Substitutions in a minibinder against a Prochlorococcus thioredoxin domain

The target is thioredoxin domain 2 from Prochlorococcus: MKRLLITLLAFLTFPNVYSSHLNNQRKFIVTSESTKESIELAKYLKNNGVVKYSAYWCPNCLNQSELFGKQAYSELNVVECARDSLDSQTQLCIDKKIKGFPTWEINGRLILGVLSLKELSKLTGFKN

The starting minibinder is: QKIKYQVEKTYFENGNVLVIELEQNKSGKYKYHLYLYDDPEKIEDLSKAKLLMKTKGDEVDEEMVQSIIDYYVELFQ

All structures and binding outcomes here are computational predictions, and none has been measured.

Leu75→Asp is expected to reduce affinity. On the binder's helix, Leu75 packs against the target's Ile94, Lys97 and Lys99. Aspartate keeps Ile94 and forms a salt bridge with target Arg83, but leaves both lysines, and binder Tyr71 slips off Ile94 as the pose shifts. The ion pair apparently cannot repay the lost nonpolar packing, so the starting design remains the template for further substitutions.

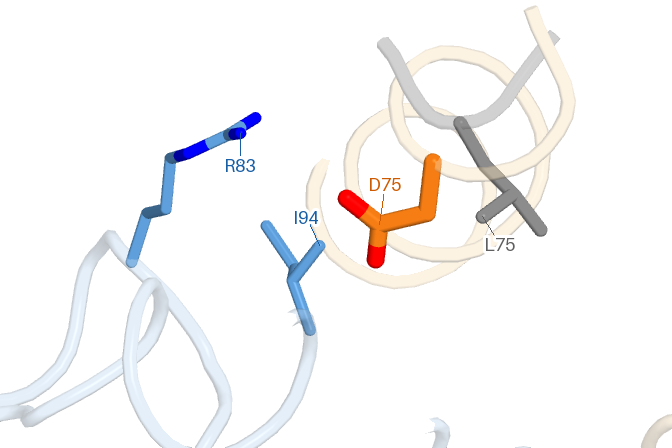
Leu75→Asp near target Arg83 and Ile94, with the old binder overlaid on the new pose, the old side chain gray, the new one orange and target residues blue. The close-ups each come from a single predicted structure, whose polar contacts are dashed; the text goes by what most predictions agree on, which may be fewer bonds.

With Lys56→Tyr/Asp61→Tyr, predicted binding is essentially unchanged. Both are binder loop positions, and 56 has no consistent contact before or after. Position 61 trades a salt bridge with target Arg26 for packing on target Leu22, perhaps an even exchange. The template stays as it is.

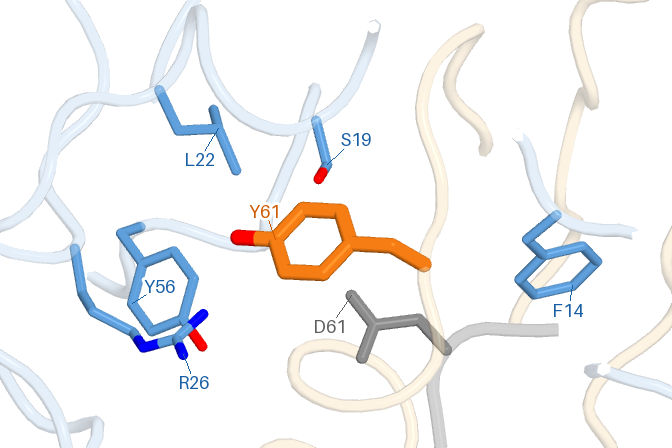
Asp61→Tyr with target Leu22, Arg26 and Tyr56.

Leu52→Ile/Leu75→Lys is strongly disfavored by the calculation, which finds no reliable binding mode. Leu52, on the binder's fourth strand, only grazes target Lys99. Lysine at 75 would bring a positive charge up to target Lys97 and Lys99, a plausible source of trouble, although the strand substitution may contribute. Neither is kept.

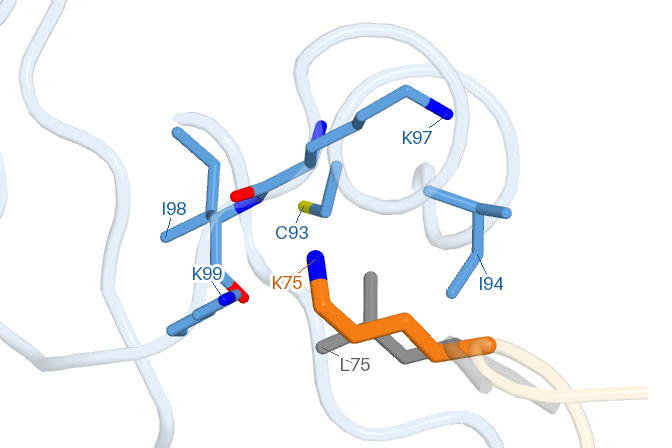
Leu75→Lys overlaid on the earlier pose, beside target Ile94, Lys97 and Lys99.

Predicted affinity rises with Lys2→Glu/Val7→Trp. Neither position, one near the binder's N-terminus and one on its first strand, holds a steady contact with either side chain. The pose shifts, binder Met53 leaves target Trp57 and Pro59, and the Asp61 bridge to target Arg26 opens, so the contacts do not explain the gain. This design becomes the template.

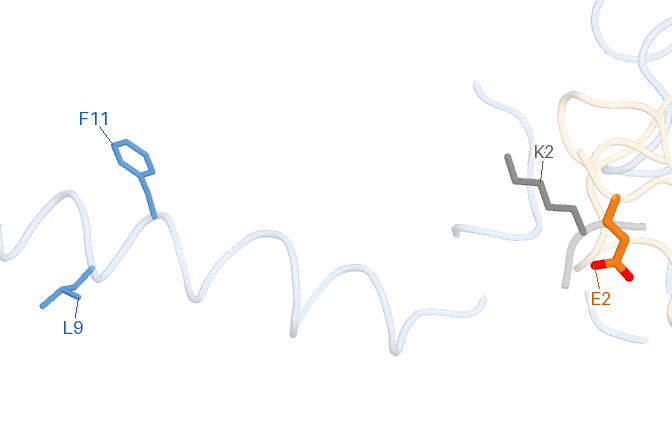
Lys2→Glu with target Leu9 and Phe11.

For Glu74→Lys/Leu75→Asn, predicted affinity falls sharply, and the complex cannot be placed with confidence. Binder Glu74 normally pairs with target Arg83 and rests on Ile94. Lysine would turn that attraction into repulsion, while asparagine removes the hydrophobic side chain next door. Either could be responsible, and both are dropped.

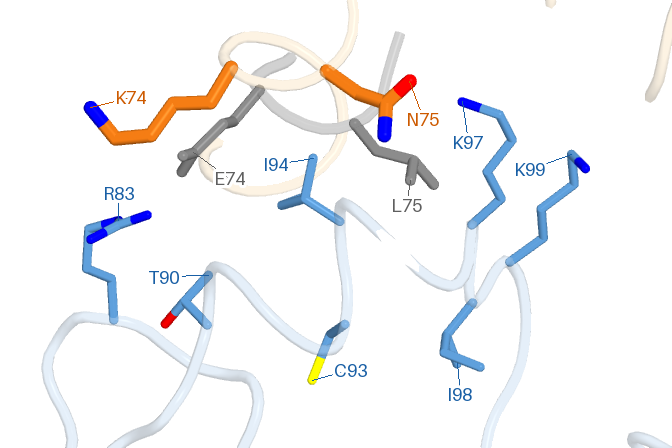
Glu74→Lys/Leu75→Asn overlaid on the earlier pose, with target Arg83, Ile94, Lys97 and Lys99.

Glu59→Asn/Ile68→Leu leaves predicted binding about where it was. Leucine on the helix packs against target Trp57, as its isomer did. The loop asparagine reaches target Pro59, where glutamate had no regular partner, and binder Ser67 picks up target Tyr56. These additions bring no clear benefit and the template is retained.

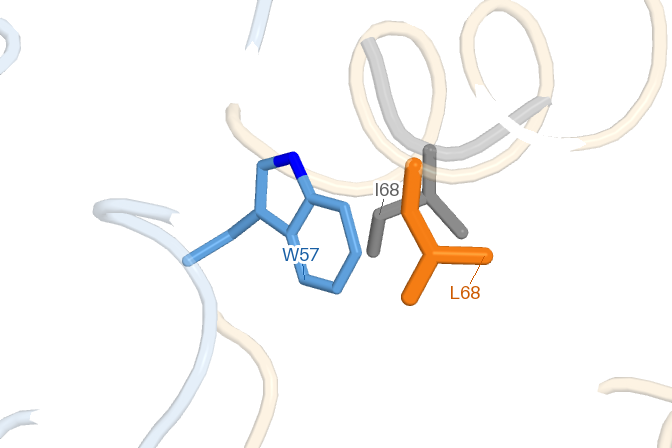
Ile68→Leu against target Trp57.

Ile20→Leu/Ile68→Ala is expected to enhance affinity. Position 20, on the second strand, makes no lasting target contact in either form, and alanine at 68 still touches target Trp57. In the shifted pose, binder Met53 returns to Trp57, Lys54 meets target Pro59, and Asp61 regains target Arg26. The smaller side chain may let the binder settle better around the indole, but an internal effect of Leu20 cannot be excluded. Both pass into the new template.

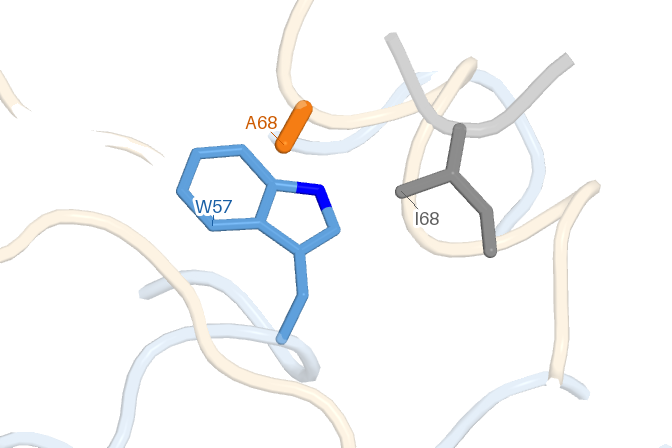
Ile68→Ala beside target Trp57, with the old binder overlaid on the new pose.

Predicted binding is reduced by Gln66→Ile. This helix glutamine only brushes target Phe11. Isoleucine finds no stable partner, and binder Glu62 loses its packing on target Phe14. A β-branched residue may suit the helix less well, though such small contact changes settle little. Gln66 stays.

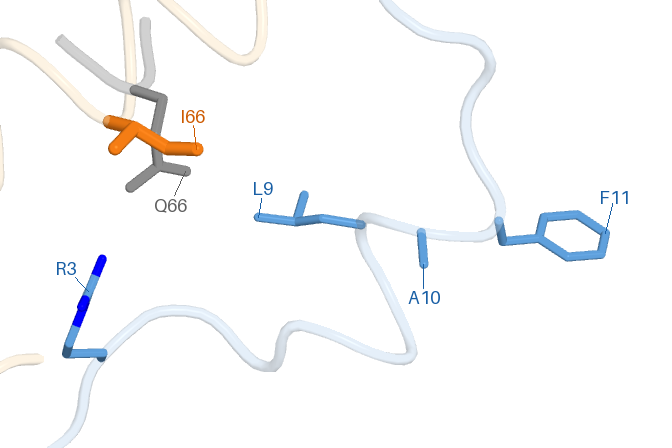
Gln66→Ile near target Arg3, Leu9, Ala10 and Phe11.

The calculation is largely indifferent to Glu62→Gln/Leu75→Phe. Phenylalanine keeps leucine's contacts with target Ile94, Lys97 and Lys99 and adds Ile98, while binder Leu36 reaches Lys99. At the start of the helix, glutamine gives up glutamate's contact with target Phe14. Position 75 seems to accept a larger hydrophobic group, but the pair does not displace the template.

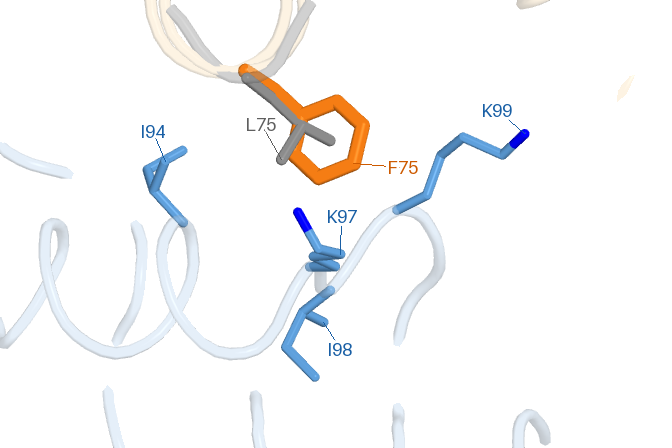
Leu75→Phe among target Ile94, Lys97, Ile98 and Lys99.

Lys54→Ala/Lys56→Tyr makes little difference to predicted affinity. Strand position 54 exchanges packing on target Pro59 for a backbone-to-backbone hydrogen bond with Trp57. The new tyrosine packs on target Leu62, which lysine scarcely reached, and hydrogen bonds to the backbone of the target's own Tyr56. Binder Glu62 meanwhile leaves target Phe14. Gains and losses may cancel, and both lysines remain.

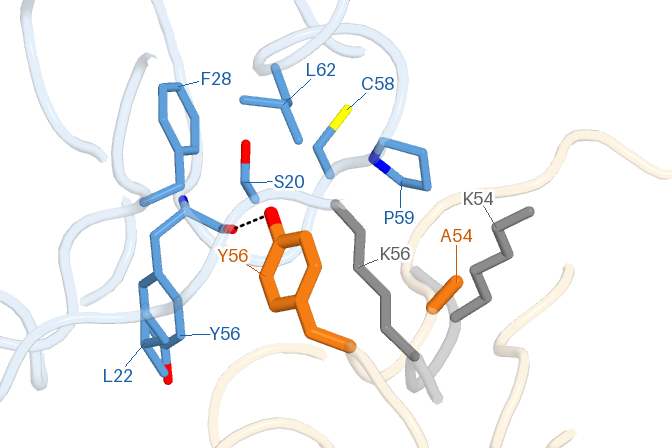
Lys54→Ala/Lys56→Tyr with target Tyr56, Cys58, Pro59 and Leu62.

With Lys56→Glu/Phe76→Tyr, predicted affinity falls. Phe76, at the end of the binder helix, packs on target Lys99, whereas the more polar tyrosine hardly meets it. Glutamate loses lysine's faint contact with target Leu62. Binder Glu59 gains target Val17, but Lys54 and Glu62 lose target Pro59 and Phe14. Looser packing at either site could account for the decline, and the pair is set aside.

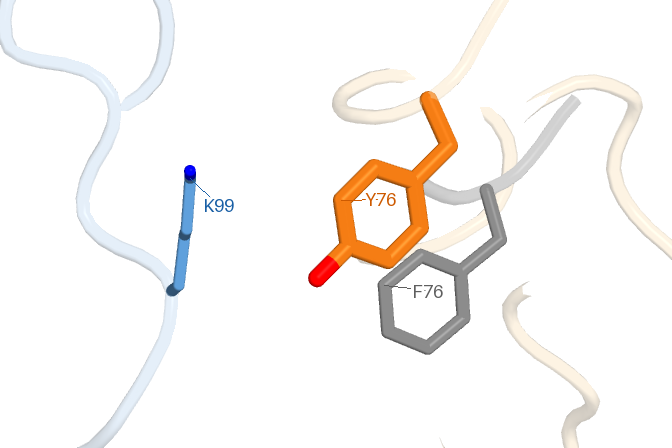
Phe76→Tyr beside target Lys99.

Met53→Ile/Ser67→Tyr is expected to reduce affinity greatly, and yields no dependable pose. Both original residues engage target Trp57: Met53 packs against it from the fourth strand, and Ser67 hydrogen bonds to it and to target Asp84 from the helix. A tyrosine ring probably cannot fit where that small hydroxyl sits, though the branched isoleucine may share the blame. The template is unchanged.

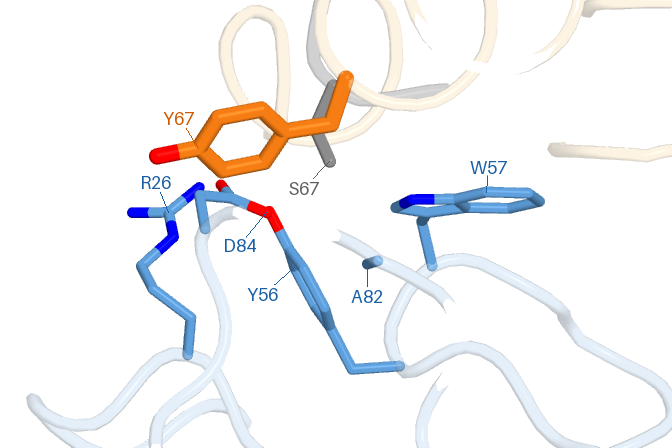
Ser67→Tyr overlaid on the earlier pose, near target Tyr56, Trp57 and Asp84.

Predicted binding is much reduced by Leu51→Asp. The leucine makes only glancing contact with target Pro59, and aspartate makes none consistently. Binder Lys54 also comes off Pro59, while Ser67 gains target Tyr56. That seems too little for so large a drop. Aspartate is a poor strand former and may unsettle the binder's fourth strand, so the cause could be internal. Leu51 is kept.

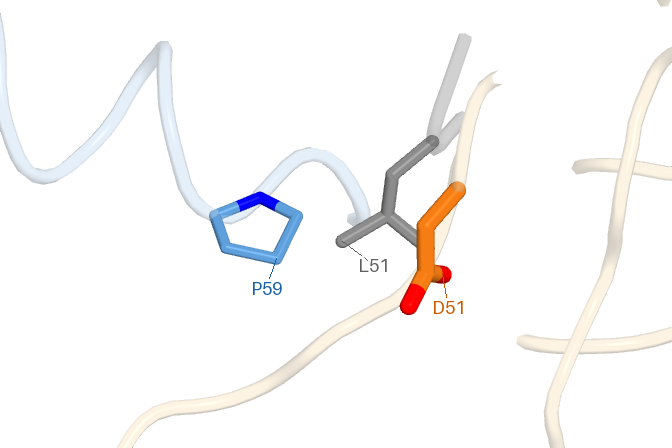
Leu51→Asp near target Pro59.

The calculation disfavors Met64→Ser/Glu74→Ile. On the helix, Met64 lies against target Tyr56 and Trp57, and serine gives up both rings for a hydrogen bond to target Arg26. Isoleucine at 74 still packs on target Ile94 but cannot pair with Arg83. Binder Lys54 also leaves target Pro59. The lost aromatic packing and the lost salt bridge are both credible causes, and neither substitution goes forward.

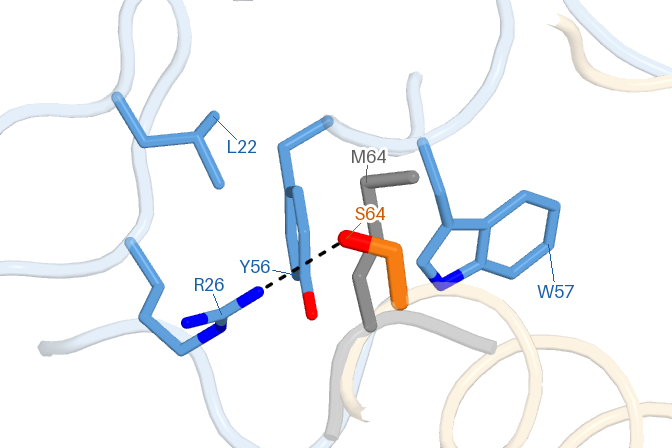
Met64→Ser with target Leu22, Arg26, Tyr56 and Trp57.

After Glu8→Leu/Glu62→Leu, predicted affinity holds roughly steady. On the first strand, Glu8 skims target Thr7 and Leu8, and its replacement skims only Thr7. Position 62 packs on target Phe14 with either side chain. Neither charge appears essential here, and the template keeps its glutamates.

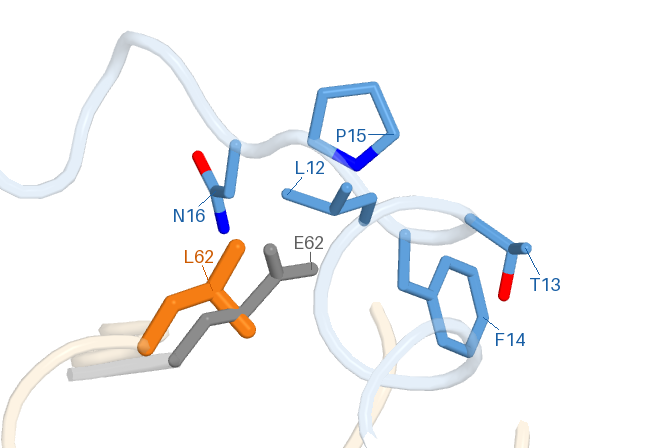
Glu62→Leu beside target Phe14 and its neighbors.

Glu8→Asn/Thr10→Ile is about neutral in the calculation. Asparagine loses the faint contacts of binder Glu8, and position 10 swaps a light touch on target Ile6 for one on target Leu8. This strand seems to gain little from the target's N-terminal segment, and the pair is not adopted.

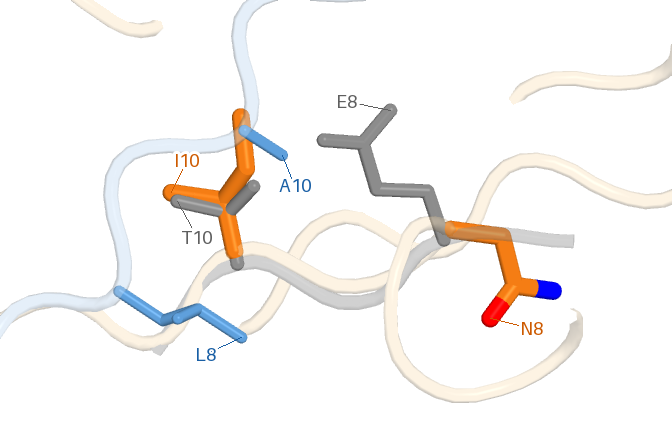
Glu8→Asn/Thr10→Ile near target Leu8 and Ala10, with the old binder overlaid on the new pose.

Predicted binding is improved by Trp7→Val, which restores the starting residue. Neither side chain engages the target steadily. The pose shifts and binder Glu62 leaves target Phe14, which offers no explanation, although valine is well suited to a strand. Tryptophan is evidently unnecessary in this background, and the design becomes the template.

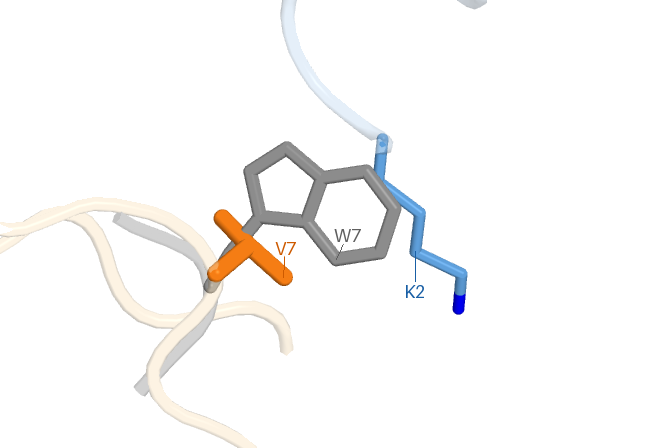
Trp7→Val near target Lys2, with the old binder overlaid on the new pose.

Met53→Gln/Leu75→Ile is expected to lower affinity. Glutamine keeps target Trp57 and adds Cys58, and isoleucine retains all three of leucine's partners. In the shifted pose, binder Lys56 and Ser67 gain target Pro59 and Tyr56, but Tyr72 loses both its packing on target Lys99 and its hydrogen bond to that backbone. This loss may be decisive, though it cannot be assigned to either substitution. The template stands.

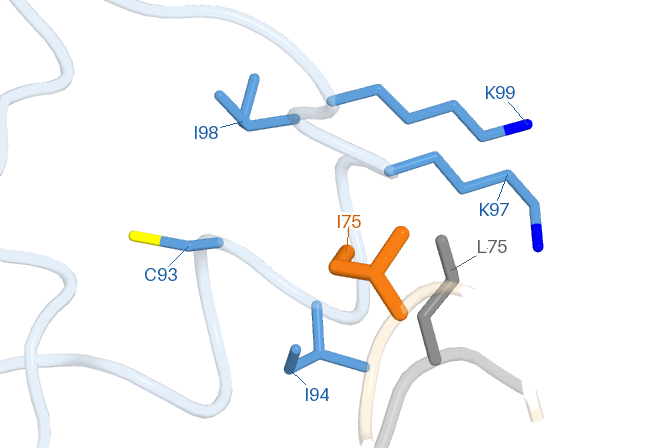
Leu75→Ile among target Ile94, Lys97 and Lys99, with the old binder overlaid on the new pose.

The best design carries Lys2→Glu/Ile20→Leu/Ile68→Ala. Its modelled interface is confident, and its predicted binding is far better than at the start.

Its sequence is: QEIKYQVEKTYFENGNVLVLELEQNKSGKYKYHLYLYDDPEKIEDLSKAKLLMKTKGDEVDEEMVQSAIDYYVELFQ

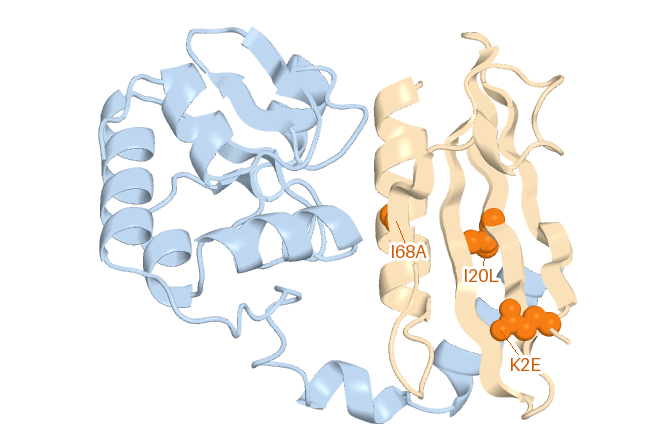
The whole final complex, with the target pale blue, the binder pale orange and side chains that differ from the start as orange spheres.

The predictions favor a binder that lays a helix across target Trp57 and the stretch from Ile94 to Phe101. Binder Tyr71 is central, packing on Trp57, Cys81, Thr90, Cys93, Ile94 and Phe101 and hydrogen bonding to the Ile98 backbone. Tyr72 packs on Trp57 and Lys99 and bonds to the Lys99 backbone. Both tyrosines look well suited, though neither was varied.

Around target Trp57, the favored arrangement has flexible, nonpolar methionines at binder positions 53 and 64, a small hydroxyl at 67 that also reaches target Asp84, and alanine at 68, where larger aliphatic residues are tolerated. The target's Ile94, Lys97 and Lys99 appear to want nonpolar packing despite the lysine charges, supplied by leucine or phenylalanine at 75 and phenylalanine at 76. Binder acids meet the target's arginines: Glu74 pairs with Arg83, Asp61 and Glu63 with Arg26, and Glu8 with Arg3, although 8 and 61 look replaceable.

The calculations argue against aspartate at 51 or 75 and isoleucine at 66. Less directly, since these came in pairs, they discourage other polar residues at 75, loss of the acid at 74, serine at 64 and bulk at 67. Extra contacts alone do not reliably raise predicted affinity, and positions away from the interface can change it in either direction.